# Designing a minibinder against a Rickettsiales OmpH family protein

The target is an OmpH family outer membrane protein from Rickettsiales, or possibly one domain of it. The site lies along helices that mix hydrophobic and charged side chains, and the binder is a 93-residue miniprotein.

Target sequence: MKFLKFISAFAFLFLIENACAQTKIGIIDTSKITEKSTAYTEASKLVGNEIKNYDESVTQVGKSFSKKVEDLEKKKNVMSSKEYNRKRDELAKEEEELQKKFYDQRVKIDKKVHNINQILDDNLKKIVNVLAKEKNITIIFNKAATLYSDDSIDITDDIITKLNKELKSIDINLPQNKSSDSK

Starting binder: MRPFFLRGLVLFFPRMDGWMELRLLDELAEREGDGSPDEVFRAIVRRMRRILRRERIRPEEVRQERDPDGSAVRIKFASLDDAFRFRDALLAR

Predicted starting complex, target first:
């Protein structure tokens, strides 16, 4: 009888160990992944340069336009109301054209921002799924959603390494909606 | 590197009636800013108010607006010169 009780206790210990081994949690730091992605950082820098060039163009064109408005206002007292209103209407038309031009340029930049973020997120999802299966991870939390996580369950660096191997560049000029039309 | 808040910030072309729009693009602010888009926007508003005091620019009106694409400040300046002095100071560094 002692032998049977010993076997029963031994089998129970095996069951406990196996149940604990079936749930494995992973942690990723998505902010660190974004910061350390070479392809994203380079693409983000290029879009940032386009934003800078846009801002400089607005400044240069805006100062030129501002001088036209100032010159008209200085002459207001020496022209008829009809002539002043006509010239002001011409400047208002020029303003509308400038507003549309710069709005259209900004919309193109905003689309590039969206595209590079989507490409990063799509590649990240694929890599997370692959690594979760390889490591038998059941659930992954963002580090920002936790108060504490042990370093042993953090797979952020593994994700960064694989991401930088598989996504080497992002072309900020590729049209997103065109490639899905098939040939 | 970068002036982090400037990457998501758009200073629109000043209007002849004195209005200028300043808009924060939420998607870029969320990805690359320090904190949520709301926190980034509040920091920009604080910097804007600091610059207005420092440069002694007194806008006629300031409006804050929120829409699906992001948050905006609309400022009515007394002159276009004030608008460009403010723009230059905000974009500095």
């Amino acid at each position: 009888m002692k032998f049977l009780k010993f076997i029963s206790a031994f089998a129970f210990l095996f069951l406990i160990e196996n149940a604990c081994a079936q749930t494995k949690i992973g942690i990723i730091d998505t902010s660190k992944i974004t910061e350390k992605s070479t392809a994203y950082t380079e693409a983000s820098k290029l879009v940032g340069n386009e934003i800078k060039n846009y801002d400089e163009s607005v400044t240069q064109v805006g100062k030129s336009f501002s001088k036209k408005v100032e010159d008209l206002e200085k002459k207001k007292n020496v022209m008829s109301s009809k002539e002043y209103n006509r010239k002001r209407d011409e400047l208002a038309k020029e303003e509308e054209e400038l507003q549309k031009k710069f709005y259209d340029q900004r919309v193109k930049i905003d689309k590039k921002v969206h595209n590079i973020n989507q490409i990063l997120d799509d590649n990240l999802k694929k890599i997370v799924n692959v690594l979760a299966k390889e490591k038998n991870i059941t659930i992954i939390f963002n580090k920002a959603a936790t108060l504490y996580s042990d370093d042993s369950i953090d797979i952020t660096d593994d994700i960064i390494t694989k991401l930088n191997k598989e996504l080497k560049s992002i072309d900020i000029n590729l049209p997103q909606n065109k490639s899905s039309d098939s040939k | 590197m970068r002036p982090f808040f400037l990457r998501g910030l758009v200073l629109f072309f000043p209007r002849m009636d004195g209005w200028m729009e300043l808009r924060l693009l939420d998607e870029l602010a969320e990805r690359e800013g320090d904190g949520s888009p709301d926190e980034v926007f509040r920091a920009i508003v604080r910097r804007m108010r600091r610059i207005l005091r420092r440069e002694r620019i007194r806008p006629e009106e300031v409006r804050q607006e929120r829409d699906p694409d992001g948050s905006a400040v609309r400022i009515k300046f007394a002159s276009l010169d004030d608008a460009f002095r403010f723009r230059d100071a905000l974009l500095a560094r």

Every structure and binding verdict here comes from computation, not experiment. Each mutant is built on the running best, initially the starting binder, and all mutations are in the binder.

## The binder's loop and second helix

The first mutant combines L9R, L80Q and R87M. Leu9 grazes target Arg106, and Leu80 rests on target Ser66 and Val69. Arg87 forms a salt bridge with target Asp55, hydrogen-bonds to its backbone and to Thr59, and touches Val58. Carrying these mutations, the binder is probably weaker than the running best. No reliable pose emerges. Losing Arg87's polar bonds may matter, but the three effects cannot be separated.

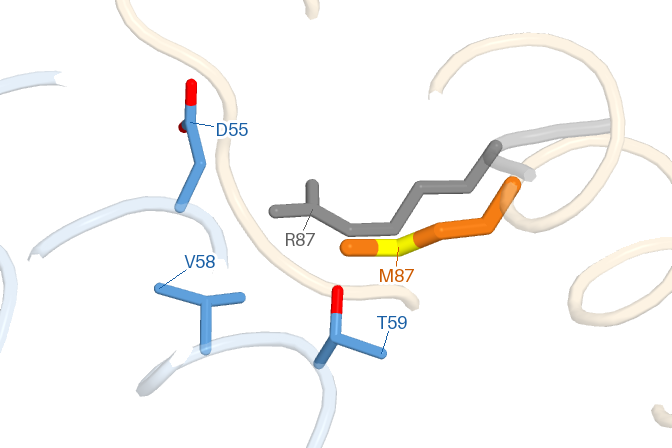
R87M overlaid on the earlier pose, with the old side chain gray, the new one orange, and target Asp55, Val58 and Thr59 blue. Only one of the repeated predictions is pictured each time, with dashes for its possible hydrogen bonds; the text follows the consensus of the predictions, so the two can differ.

Next come F13M, M16E and L80M. Phe13 nestles among target Val58, Gly62, Phe65, Leu98, Gln99 and Phe102. Met16 lies against target Phe65, Val69, Leu91, Ala92 and Glu95, and Leu80 also meets Val69. The combination likely disfavors complex formation. Its placement is uncertain, though a glutamate would plausibly suit neither a greasy patch nor the nearby target Glu95.

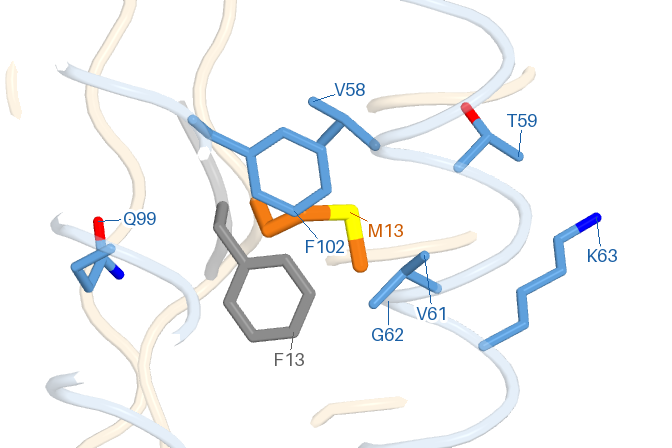
F13M overlaid on the earlier pose, near target Val58, Gly62, Gln99 and Phe102.

In the running best, Phe12 touches target Tyr103, Glu27 hydrogen-bonds to target His114, and binder Leu91 skims target Asp55. Consider F12A, E27H and L91Y, which together are predicted to worsen binding. With no dependable complex to inspect, the cause stays open.

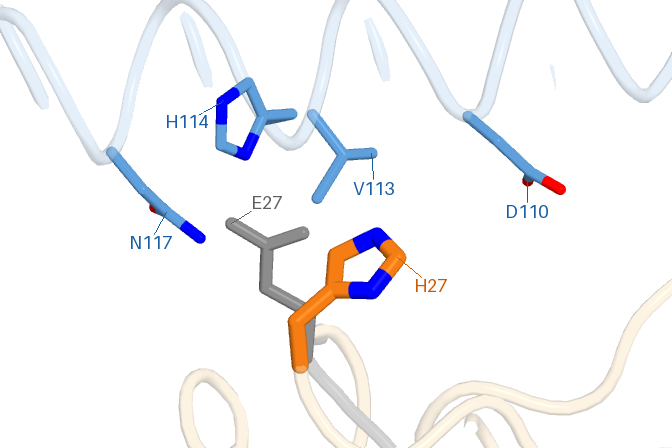
E27H overlaid on the earlier pose, near target Asp110 and His114.

V10Y, F13N and E32M change a valine against target Arg106, the enclosed Phe13 ring, and a glutamate hydrogen-bonded to target Tyr40. If they go ahead, the running best is expected to remain the better binder. The new contacts are unresolved, but a small, polar asparagine may fill the ring's space poorly.

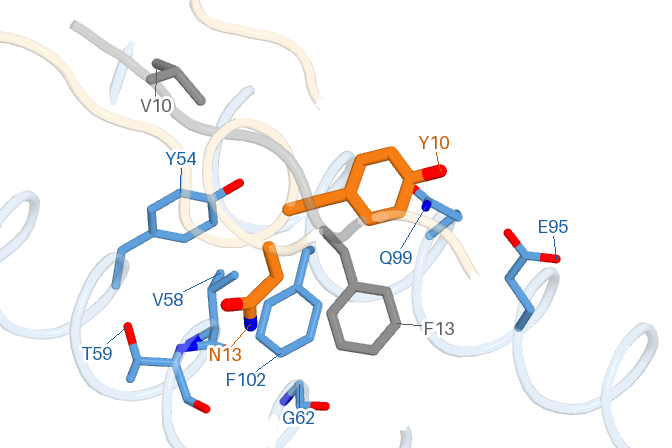
F13N and V10Y overlaid on the earlier pose, near target Val58, Gln99 and Phe102.

M16R, L25S and E32I alter Met16 in its hydrophobic patch, Leu25 at the edge of target Asp110, and Glu32 beside target Tyr40. Carrying them, the binder is predicted to attach less firmly. It finds no convincing pose, perhaps because arginine brings charge into a largely nonpolar spot.

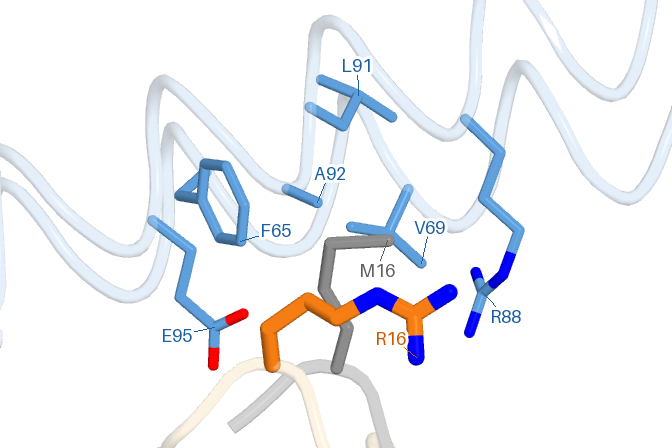
M16R overlaid on the earlier pose, near target Phe65, Val69, Leu91 and Glu95.

## The rim and centre of the site

E32I alone removes the hydrogen bond to target Tyr40. For this target, the mutant is computed to be about as good a binder as the running best, and it is not kept. Ile32 makes no lasting contact, so the bond seems dispensable. That points to M16R, L25S or both in the previous loss.

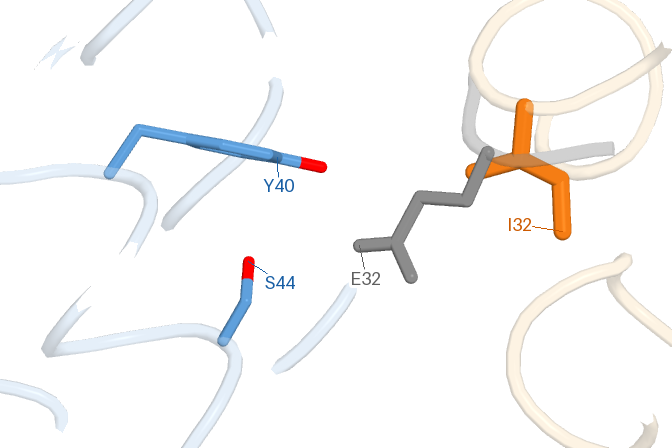
E32I with target Tyr40 and Ser44.

L9K, F13Y and L80D revisit the light touch on target Arg106, the ring beside target Phe102, and the leucine on target Val69. Carrying these, the binder is probably weaker than the running best. No trustworthy pose results. Burying either tyrosine's hydroxyl or aspartate's charge could be costly.

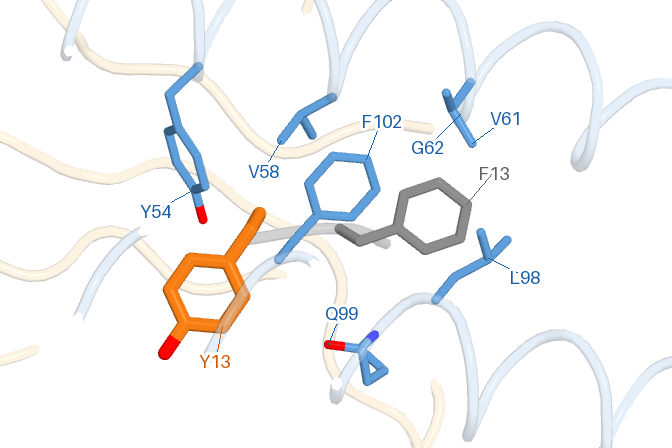
F13Y overlaid on the earlier pose, near target Val58, Leu98 and Phe102.

F13P changes only Phe13, which also hydrogen-bonds through its backbone to target Gln99. The mutation likely disfavors complex formation, and the binder's position becomes uncertain. Proline lacks both the aromatic ring and a backbone NH, and it constrains the loop, so packing and backbone geometry may both suffer.

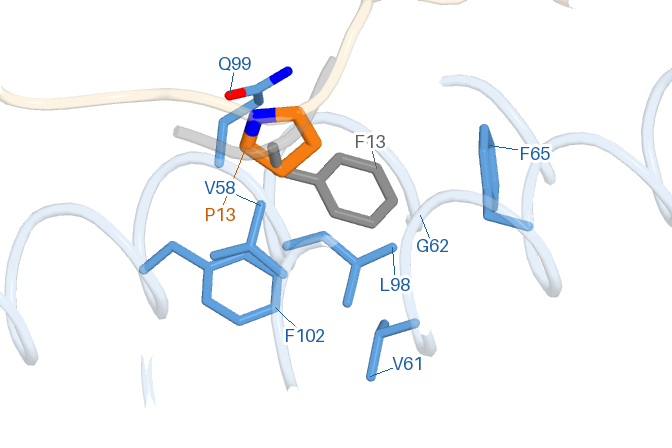
F13P among target Val58, Gly62, Phe65, Leu98, Gln99 and Phe102.

Arg15 forms a salt bridge with target Glu95, while Leu25 and Leu28 brush target Asp110 and Val113, respectively. Consider R15E, L25I and L28Y, which together are expected to worsen binding. No clear pose is available, but reversing the charge at position 15 could turn attraction into repulsion.

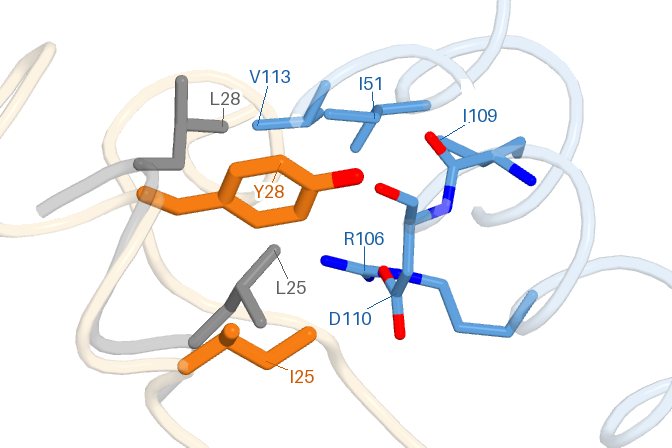
L28Y and L25I overlaid on the earlier pose, near target Arg106, Asp110 and Val113.

## The loops along the target helix

F12L puts a smaller, branched side chain in place of the ring touching target Tyr103. If it goes ahead, the running best is predicted to be outperformed by a wide margin, so this mutant takes its place. Leu12 reaches target Gln99 and Phe102 as well as Tyr103, and the pose shifts. Binder Val10 gains target Tyr103, Arg15 gains Gln99, and Leu28 settles on Asp110. Binder Phe13 loses target Val58, Arg31 loses Asn117, and Glu27 gives up its hydrogen bond to His114. Leucine may let the loop seat more snugly against the helix.

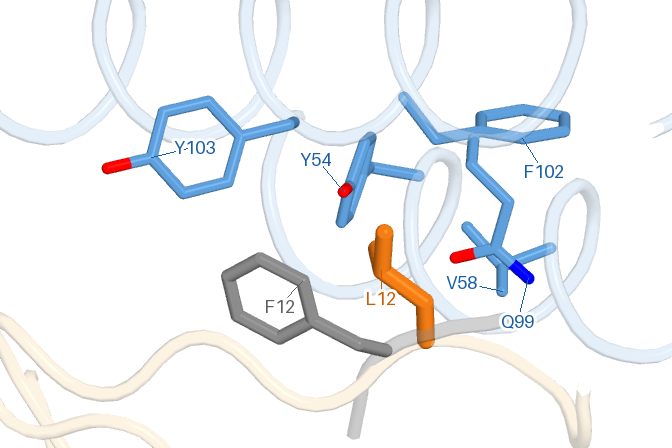
F12L with target Gln99, Phe102 and Tyr103.

With Leu12 carried forward, L28M replaces the leucine now on target Asp110. Carrying it, the binder is expected to attach about as firmly, and the running best stays. Met28 reaches target His114 as well as Asp110, but the added contact apparently contributes little.

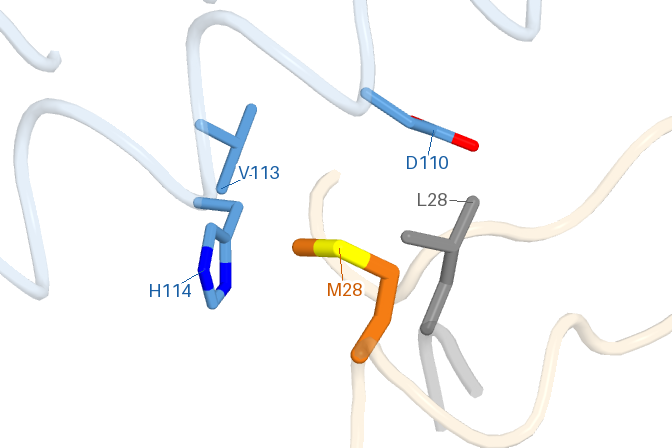
L28M with target Asp110, Val113 and His114.

The next mutant has L11E, L12F and R15F. Leu11 grazes target Val58, and Leu12 lies on target Gln99, Phe102 and Tyr103. Arg15 touches target Glu95 and Gln99, here pairing its charge with Glu96. Against this target, the mutant is computed to be a far worse binder than the running best. It has no reliable pose. Undoing F12L probably contributes, though the new charge and lost salt bridge may too.

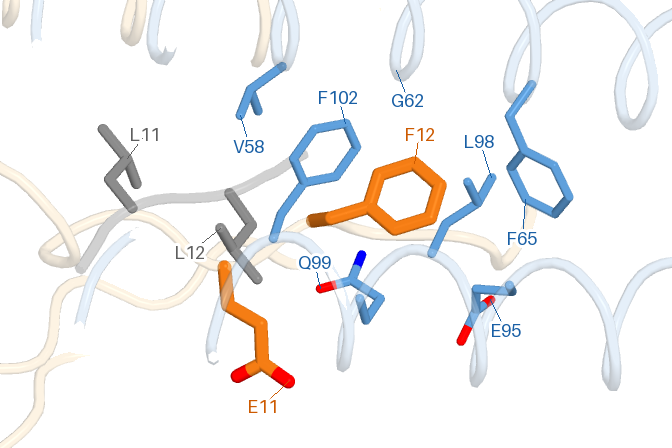
L12F and L11E overlaid on the earlier pose, near target Val58, Gln99 and Phe102.

F13P returns in the Leu12 background, where Phe13 meets target Gly62, Phe65, Leu98, Gln99 and Phe102. Carrying it, the binder is probably far weaker than the running best. Again it cannot be placed with confidence, suggesting that the shifted loop still depends on Phe13.

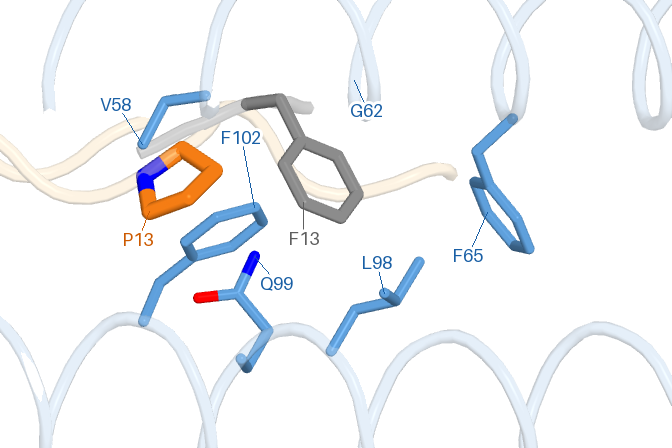
F13P with target Gly62, Phe65, Leu98, Gln99 and Phe102.

## The helix face and flanking loops

L11V, E27S and F84W change a leucine skimming target Val58, a glutamate now without a steady partner, and a ring over target Gly62 and Lys63. The combination likely favors complex formation, and all three mutations enter the running best. Val11 still only brushes Val58, while Ser27 hydrogen-bonds to target Asp110. Trp84 covers target Thr59, Gly62, Lys63 and Ser66, and hydrogen-bonds to Ser66.

Elsewhere, binder Phe13 gains target Val58 and Glu95, and Leu25 replaces Leu28 against target Asp110. Binder Leu80 leaves target Ser66, and Arg87 loses its bond to the target Asp55 backbone. Tryptophan's broad ring and NH plausibly suit the open surface over a glycine with a serine nearby, but no mutant isolates its share.

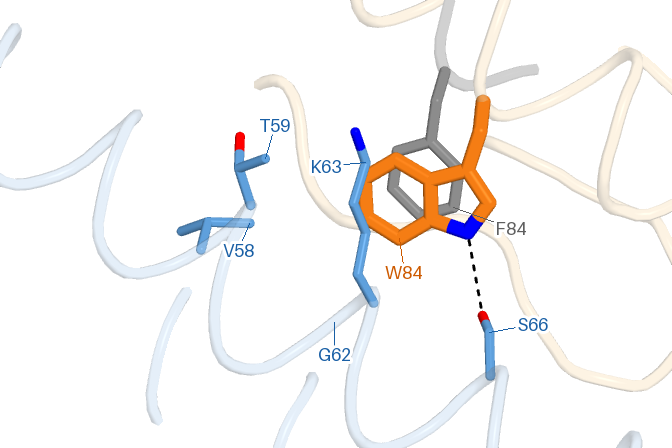
F84W with target Thr59, Gly62, Lys63 and Ser66.

Met16 now lies against target Val69, Arg88, Leu91, Ala92 and Glu95. Consider M16A, which is predicted to worsen binding and is not kept. Ala16 retains only the Val69 contact and a backbone hydrogen bond to Glu95. Binder Leu28 and Leu80 regain target Asp110 and Ser66, while Phe13 loses Glu95 and Ser27 loses its hydrogen bond. Alanine seems too short to fill the patch.

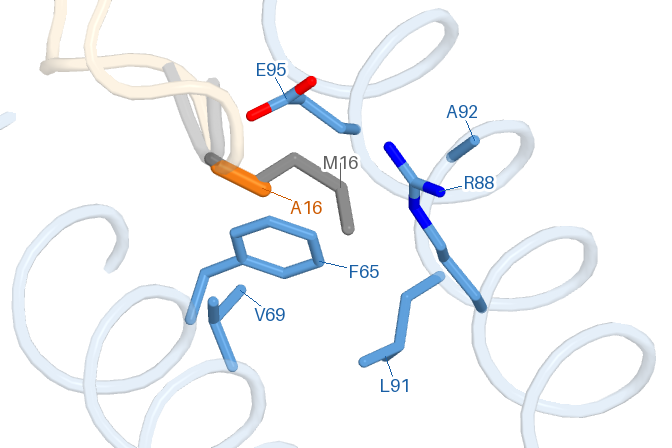
M16A with target Val69, Arg88, Leu91, Ala92 and Glu95.

D34F replaces a loop aspartate that has no persistent target contact. If it goes ahead, the running best is expected to be roughly matched, so it is not adopted. Phe34 finds no partner either, although binder Leu80 regains target Ser66. The position is probably too remote to matter.

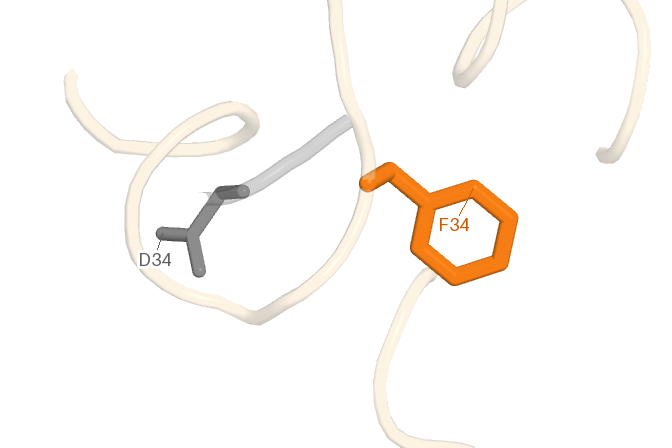
D34F, with the old binder overlaid on the new pose and no target residue close enough to draw.

## The whole interface

The best design overall carries L11V, F12L, E27S and F84W. It is predicted to bind far better than the starting binder, and its interface is modelled with confidence.

Final binder: MRPFFLRGLVVLFPRMDGWMELRLLDSLAEREGDGSPDEVFRAIVRRMRRILRRERIRPEEVRQERDPDGSAVRIKFASLDDAWRFRDALLAR

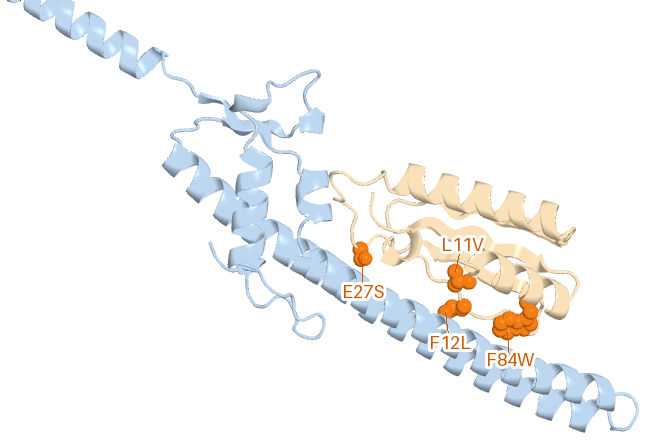
The final complex, with the target pale blue, the binder pale orange and the changed side chains as orange spheres.

The predictions favor a hydrophobic binder loop fitted against the target helices: leucine rather than phenylalanine at 12, phenylalanine at 13, and a long nonpolar side chain such as methionine at 16. Single mutations support each of these choices. Trp84 over target Gly62 and Ser27 beside target Asp110 are favored as a package with Val11.

Around that core, the modelled binder pairs Arg15 with target Glu95, Arg87 with target Thr59, and Asp88 with target Lys63, though none is tested alone. The predictions argue against proline at 13 and alanine at 16 and, less directly, against polar replacements at 13, charge at 16 and charge reversal at 15. Swapping in hydrophobic side chains at 28, 32 or 34 brings no computed gain in the single mutants.